Mutating an antibody Fv against a MORN repeat variant

The target was a MORN repeat variant from Salipaludibacillus aurantiacus.

Target sequence: MVKYNVVKIEYHDKNGKKIKFDCQDVELFDNTPEYTGYWSAERVTYKDFRLTEKNRSQFIFYTDQHIRLEGRGAVQSNGQNGYSIIGEGELVRK

Starting Fv: VH: EVQLVESGGGLVQPGGSLRLSCAASGYTFSFSSMNWVRQAPGKGLEWVGDIFIRLGSTNYNQNFKDRFTISRDKSKNTAYLQMNSLRAEDTAVYYCARPSPKSSFGRALAYWGQGTLVTVSS VL: DIQMTQSPSSLSASVGDRVTITCRASESLYYSGRNYLNWFQQKPGKAPKLLIYSASTLQSGVPSRFSGSGSGTDFTLTISSLQPEDFATYYCHQSYSNVLAFGQGTKVEIK

Predicted complex (target, then binder):
Amino acid sequence: MVKYNVVKIEYHDKNGKKIKFDCQDVELFDNTPEYTGYWSAERVTYKDFRLTEKNRSQFIFYTDQHIRLEGRGAVQSNGQNGYSIIGEGELVRK
Amino acid sequence: EVQLVESGGGLVQPGGSLRLSCAASGYTFSFSSMNWVRQAPGKGLEWVGDIFIRLGSTNYNQNFKDRFTISRDKSKNTAYLQMNSLRAEDTAVYYCARPSPKSSFGRALAYWGQGTLVTVSS
Amino acid sequence: DIQMTQSPSSLSASVGDRVTITCRASESLYYSGRNYLNWFQQKPGKAPKLLIYSASTLQSGVPSRFSGSGSGTDFTLTISSLQPEDFATYYCHQSYSNVLAFGQGTKVEIK
Repeated sequence: MVKYNVVKIEYHDKNGKKIKFDCQDVELFDNTPEYTGYWSAERVTYKDFRLTEKNRSQFIFYTDQHIRLEGRGAVQSNGQNGYSIIGEGELVRK
Repeated sequence: EVQLVESGGGLVQPGGSLRLSCAASGYTFSFSSMNWVRQAPGKGLEWVGDIFIRLGSTNYNQNFKDRFTISRDKSKNTAYLQMNSLRAEDTAVYYCARPSPKSSFGRALAYWGQGTLVTVSS
Repeated sequence: DIQMTQSPSSLSASVGDRVTITCRASESLYYSGRNYLNWFQQKPGKAPKLLIYSASTLQSGVPSRFSGSGSGTDFTLTISSLQPEDFATYYCHQSYSNVLAFGQGTKVEIK
């Protein structure tokens, strides 16, 4: 398992508009290098926009180590505007 | 080895219902999506919809949204296509297909079953 | 929804010919350095077979005479020297949106 601290997330909303926002305390867990694992982004919070408005999307994660990771995932609400993004397939480092 | 096996096809009358099954093996079922694709005789491929197995989230071709439902049973490593209010134009071979976990794009349908024939006729 | 249009609908060709099939999407399939466009081959009575993903990347086990090109909305599948086993129907497929779509197909027949 590899862990990253995420500083920015990008995706397209339900209308196809590109959304890019800064993050605090978001962790990205990557178990996909062995292709039998999954990835998830935890504690995703975005005050002005609710991620549950789009259940599945292509996500780009920008880390504090200047690494960019990209993967398809589905949003799971944890209540109180907290979210997890659960990976659907591969997470690719760019 | 990834294997996908469709079953449940057959002859059904117009207005009837049928449930297709896609049994999956050779990979971790919950980490991927499952797609249903159909092909009417002499016609092209038509995407029906998919399901993200872990969360059960679905997407549908709008032509089928009100009549077809995709579901899964994680304990049986099986996805389902429930088809209701069947019409003659629903006669087709129905495939299940999934993306490769090694594909960087996750949705290139690398693995396909052999298909199951559904015939809707009086 | 994204509409996928292939051209031509069918063609006749001889063994050894260069064959070109085009695919146009109603919206760009390009995102973050990648084109979400895939190509499939299907022979009668068989399931489709993935040939190319991400517009230009050859799937494992696919002969090098197949190639893909294009970006954004316009894509091309090329068979550089047609072989007897290449007579089939070819489909483009977009995997960009949540709602996937295939092109109408291009049937390649022996002349």

All structures and binding outcomes here came from predicted complexes, not from measurements.

The first candidate combined H:R54Y + H:S103T + L:Y31K (H: and L: mark the sequentially numbered heavy and light chains; unprefixed residues are the target's). H:Arg54 had rested against Tyr38, the H:Ser103 backbone had hydrogen-bonded to Glu90, and L:Tyr31 had hydrogen-bonded to Glu10 while touching His12 and Ile60. Computed against the start, the combination was positive for binding, and it became the working design. H:Tyr54 lay against Ile86, H:Thr103 had no lasting contact, and L:Lys31 only grazed His12, Gln58 and Glu70. Elsewhere, H:Phe105 gained contact with Glu70 and Gly71, while H:Ser33 lost a hydrogen bond to Glu88. An aromatic ring on hydrophobic Ile86 may have helped, but no mutation was tested alone.

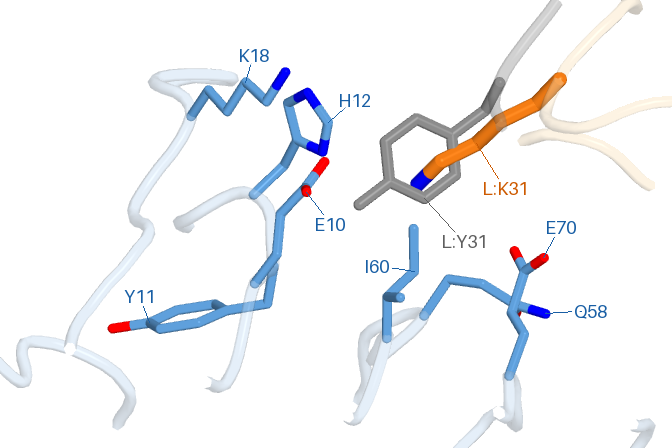
L:Y31K near Glu10, His12, Ile60 and Glu70, with the old side chain gray, the new one orange and target residues blue. The close-ups each come from a single predicted structure, whose polar contacts are dashed; the text goes by what most predictions agree on, which may be fewer bonds.

Next came H:F29T + H:N59W. H:Phe29 had no stable target contact, whereas H:Asn59 hydrogen-bonded to Arg56. This form was predicted to grip less tightly than the working design and was dropped. H:Thr29 stayed uninvolved, and H:Trp59 lay against Arg56 and Arg72, but the hydrogen bond disappeared, as did one from L:Asn98 to the Arg56 backbone. Added bulk apparently could not replace those polar contacts.

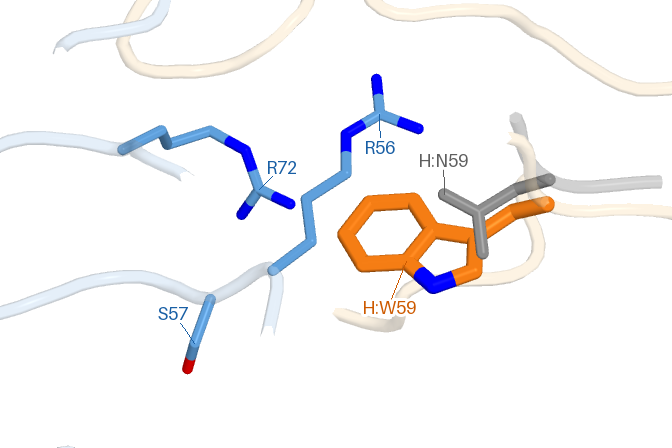
H:N59W beside Arg56, Ser57 and Arg72.

H:F31Y + H:S33K + H:F105K altered two interface rings. H:Phe31 touched Tyr38 and Ile86 and shared a backbone hydrogen bond with Gly89; H:Phe105 covered Glu70, Gly71, Glu90 and Val92; H:Ser33 skimmed Arg56 and Glu88. Predicted binding deteriorated sharply versus the working design, and the candidate could not be placed reliably on the target. Losing the H:Phe105 ring or crowding a lysine near Arg56 might have been responsible.

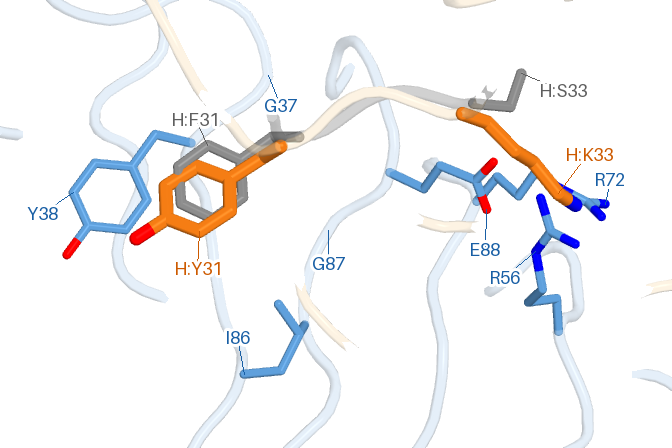
H:F31Y + H:S33K laid onto the earlier pose near Tyr38, Arg56, Ile86 and Glu88.

H:S104D + H:F105K replaced that ring along with H:Ser104, which touched Gly89 and hydrogen-bonded to the Glu90 backbone. With these mutations, binding was expected to decrease greatly relative to the working design. No dependable pose emerged. Lysine might seem suited to the nearby glutamates, but the ring's flat surface may have mattered more, and the aspartate could have repelled Glu90.

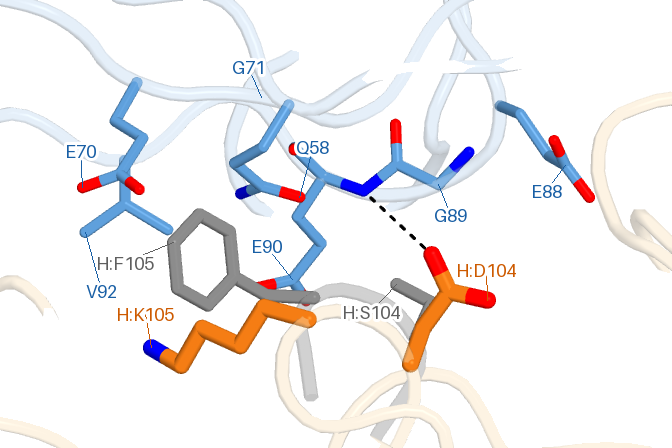
H:S104D + H:F105K near Glu70, Gly89, Glu90 and Val92.

H:L55T + L:Y36L changed a leucine nestled against Ala74, Gln76 and Ile86, and a tyrosine that brushed Gln58 and Glu70. Predicted affinity stood far below that of the working design, and the binding geometry was uncertain. The smaller, more polar threonine probably covered Ala74 and Ile86 less well, although losing the tyrosine could also have contributed.

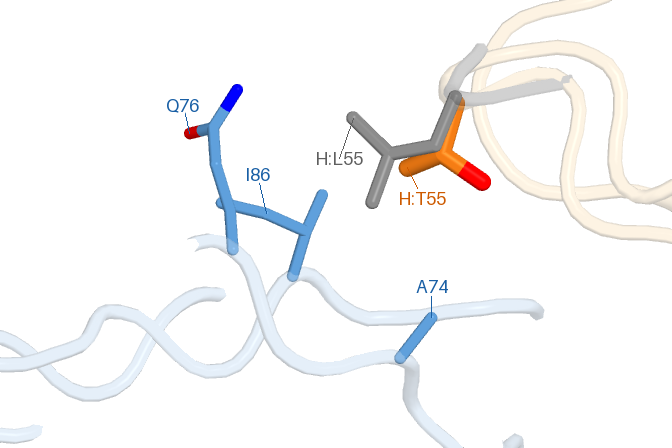
H:L55T overlaid on the earlier pose beside Ala74, Gln76 and Ile86.

H:S32P + H:I51V involved only marginal contacts, H:Ser32 with Glu88 and H:Ile51 with Arg56. Computed against the working design, the pair was strongly negative for binding and gave no trustworthy pose. Those contacts did not explain the loss; proline, which restricts the backbone, may have distorted the loop carrying H:Phe31.

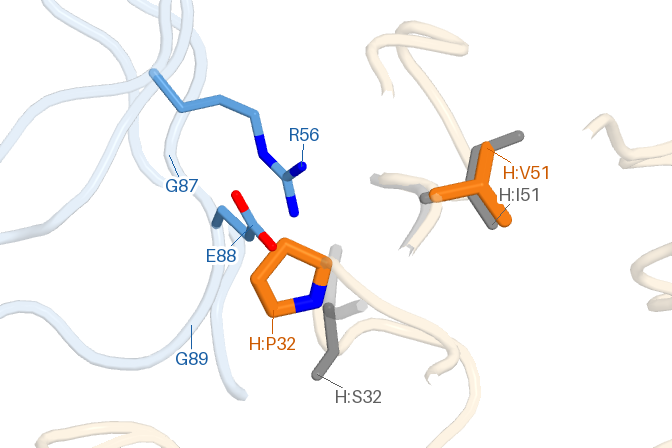
H:S32P + H:I51V placed on the earlier pose near Arg56 and Glu88.

H:I51R + H:F52Y changed the same isoleucine together with H:Phe52, which sat against Arg56, Ala74, Ile86, Gly87 and Glu88. This form was predicted to grip far less tightly than the working design, and its contacts could not be assigned. The added hydroxyl may have fitted poorly in a snug site, or arginine may have disrupted the loop's support.

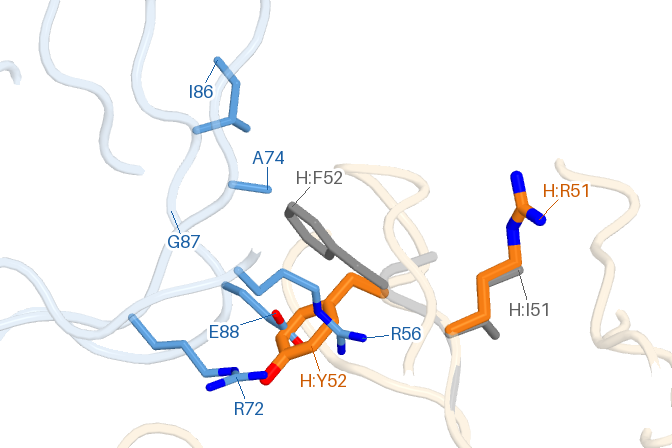
H:I51R + H:F52Y on the earlier pose near Arg56, Ala74, Ile86 and Glu88.

H:F52K + H:K102Y replaced that phenylalanine and a lysine that just reached Glu90. Modelled binding deteriorated steeply versus the working design, leaving no convincing pose. Putting a charge against nonpolar Ala74 and Ile86 was a plausible cause, though its effect could not be separated from that of H:K102Y.

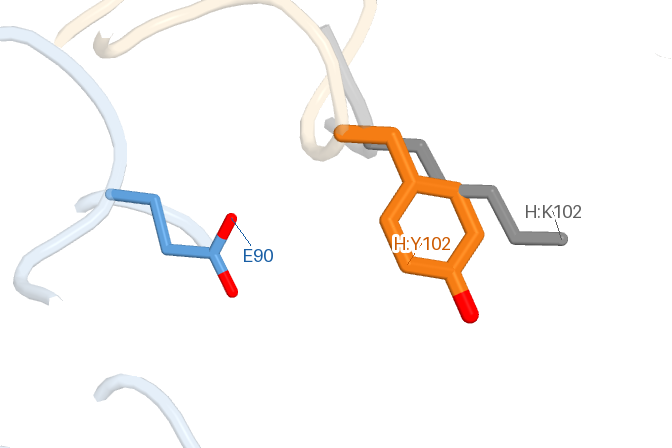
H:K102Y laid onto the earlier pose beside Glu90.

H:T58D + H:T103S changed a threonine that grazed Arg56 and restored serine where H:Thr103 had no lasting contact. Binding was expected to increase, and this candidate became the working design. H:Asp58 still only grazed Arg56 and H:Ser103 stayed unengaged, while H:Phe52 lost contact with Arg56 and H:Ser104 with Gly89. The contacts did not explain the gain, although longer-range attraction between the aspartate and Arg56 was possible.

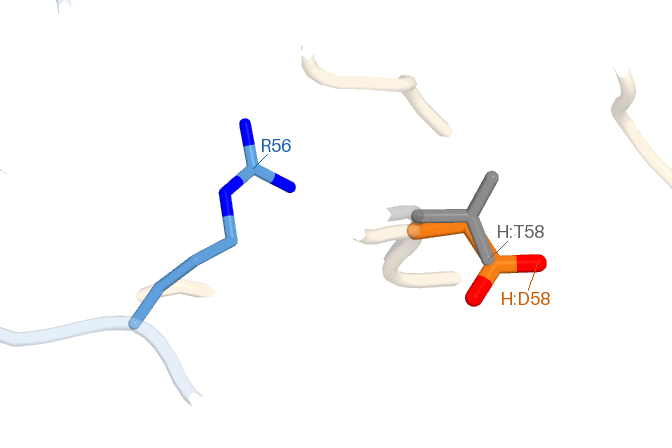
H:T58D beside Arg56.

H:F31G + L:N98D removed the ring lying on Tyr38 and Ile86 and changed an asparagine hydrogen-bonded to Arg72 and the Arg56 backbone. Computed affinity stood below that of the working design. H:Gly31 retained only the backbone bond to Gly89, while L:Asp98 formed a salt bridge with Arg72 but lost the Arg56 bond. The new charge pair seemingly did not repay those losses.

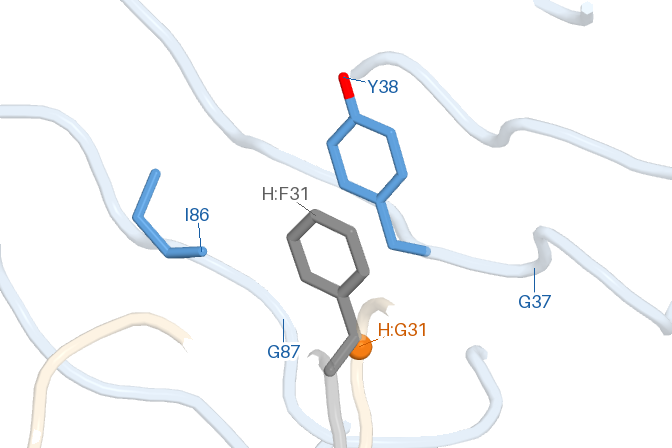
H:F31G near Gly37, Tyr38 and Ile86.

H:S33H + L:S32A replaced two serines: H:Ser33 lightly touched Arg56 and Glu88, and the L:Ser32 backbone hydrogen-bonded to Lys94. Against the working design, the computed outcome was strongly negative for binding, with no reliable placement. Because alanine can retain a backbone bond, crowding by histidine seemed the likelier cause.

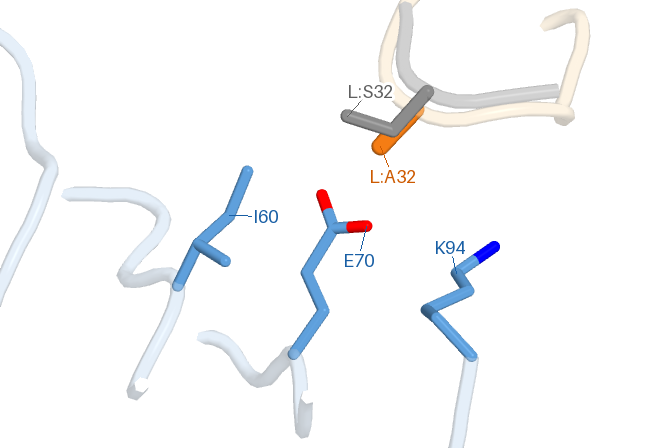
L:S32A overlaid on the earlier pose near Ile60, Glu70 and Lys94.

H:Y27T + H:F105V removed one ring from Thr36 and another from Glu70, Gly71, Glu90 and Val92. This form was predicted to hold the target less tightly than the working design. H:Thr27 lost Thr36, while H:Val105 kept Glu70 and Val92 and added a backbone hydrogen bond to Gln58. Reduced coverage probably outweighed this bond and gains elsewhere, including one from L:Ser32 to Glu10.

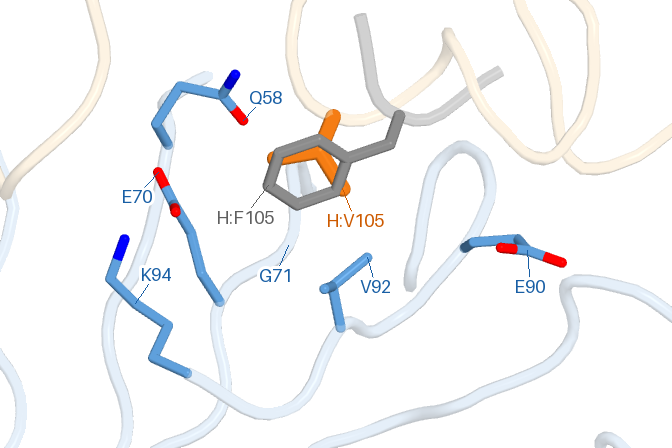
H:F105V among Gln58, Glu70, Glu90 and Val92.

H:S33A + H:D50G + H:F52Y changed the serine skimming Arg56 and Glu88, an aspartate salt-bridged to Arg56 though close to Glu88, and the ring on Ala74, Ile86 and Glu88. Predicted binding deteriorated greatly versus the working design, and the pose was unresolved. Losing the salt bridge may have cost more than relieving repulsion from Glu88 saved, and the tyrosine hydroxyl was again a suspect.

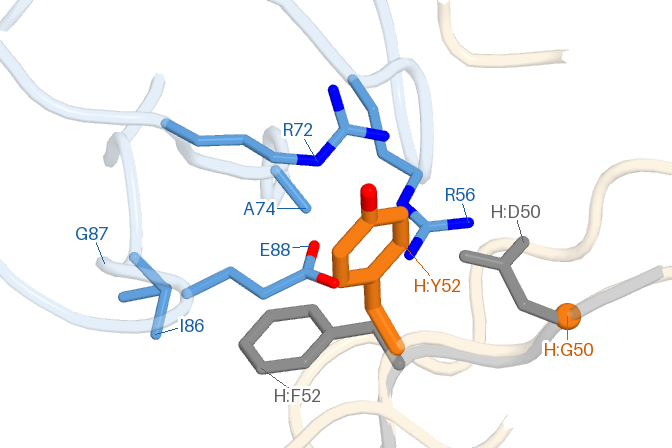
H:D50G + H:F52Y on the earlier pose near Arg56, Ala74, Ile86 and Glu88.

L:K31Q + L:R34H replaced two positive residues: L:Lys31 brushed His12, Gln58 and Glu70, and L:Arg34 sat near the similarly charged Lys94. Binding was expected to increase, and the candidate became the working design. L:Gln31 rested on Ile60 and hydrogen-bonded to Glu70, while L:His34 just reached Lys94. The heavy chain also gained contacts with Thr36, Gly37 and Gly89. A better polar fit and reduced repulsion could both have contributed.

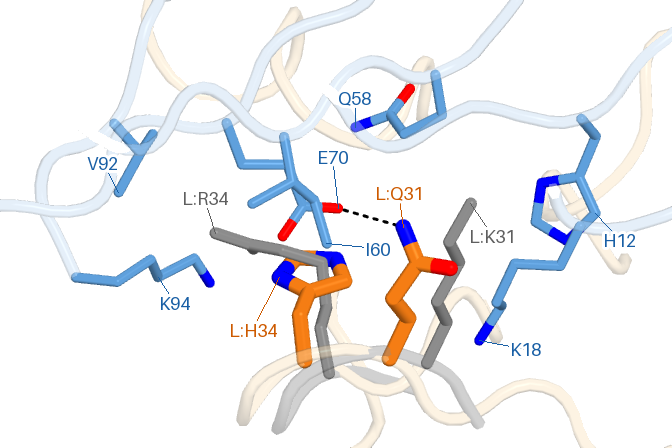
L:K31Q + L:R34H near Ile60, Glu70 and Lys94.

H:L55D + H:K102G + L:Y96L changed the leucine on Ala74, Gln76 and Ile86, plus residues grazing Glu90 and His12, respectively. Predicted affinity stood far below that of the working design, without a credible pose. As with threonine earlier, a polar replacement for H:Leu55 probably suited this hydrophobic patch poorly, though neither was tested alone.

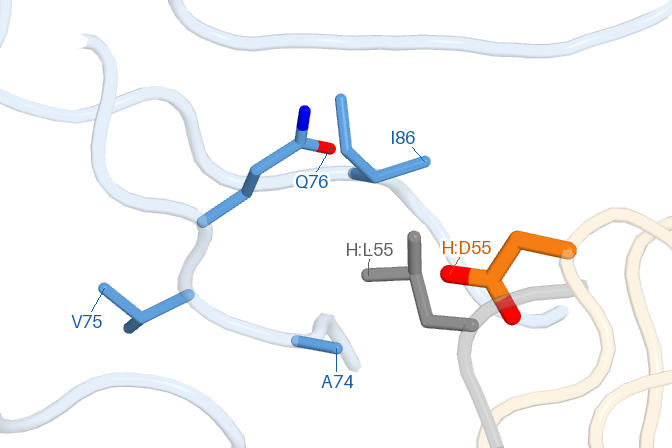
H:L55D placed on the earlier pose beside Ala74, Gln76 and Ile86.

The best design overall carried H:R54Y + H:T58D + L:Y31Q + L:R34H and was predicted to bind far better than the start, with a confidently modelled interface.

Final Fv: VH: EVQLVESGGGLVQPGGSLRLSCAASGYTFSFSSMNWVRQAPGKGLEWVGDIFIYLGSDNYNQNFKDRFTISRDKSKNTAYLQMNSLRAEDTAVYYCARPSPKSSFGRALAYWGQGTLVTVSS VL: DIQMTQSPSSLSASVGDRVTITCRASESLYQSGHNYLNWFQQKPGKAPKLLIYSASTLQSGVPSRFSGSGSGTDFTLTISSLQPEDFATYYCHQSYSNVLAFGQGTKVEIK

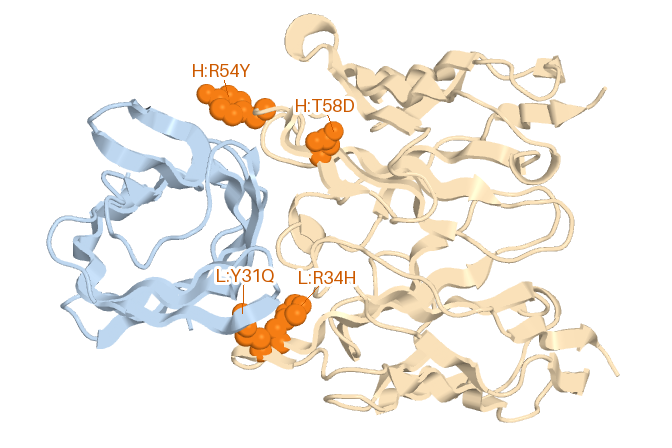
The final complex, with the target pale blue, the binder pale orange and side chains differing from the start as orange spheres.

Since mutations always came in groups, preferences at single positions remained inferences. The predictions favored aromatic or hydrophobic side chains around Ile86, supplied by H:Phe31, H:Phe52, H:Tyr54 and H:Leu55, and the H:Phe105 ring across Glu70, Glu90 and Val92. Around Arg56 they favored acidic and hydrogen-bonding partners: H:Asp50, H:Ser57, H:Asn59, L:Asn98 and perhaps H:Asp58. Glu70 was best served by the neutral hydrogen-bond donors L:Gln31, L:Ser32 and L:Tyr36. The predictions argued against shrinking the hydrophobic contacts or making them polar, adding bulk at H:Ser33 or H:Asn59, replacing H:Ser32 with proline, and leaving positive charge beside Lys94.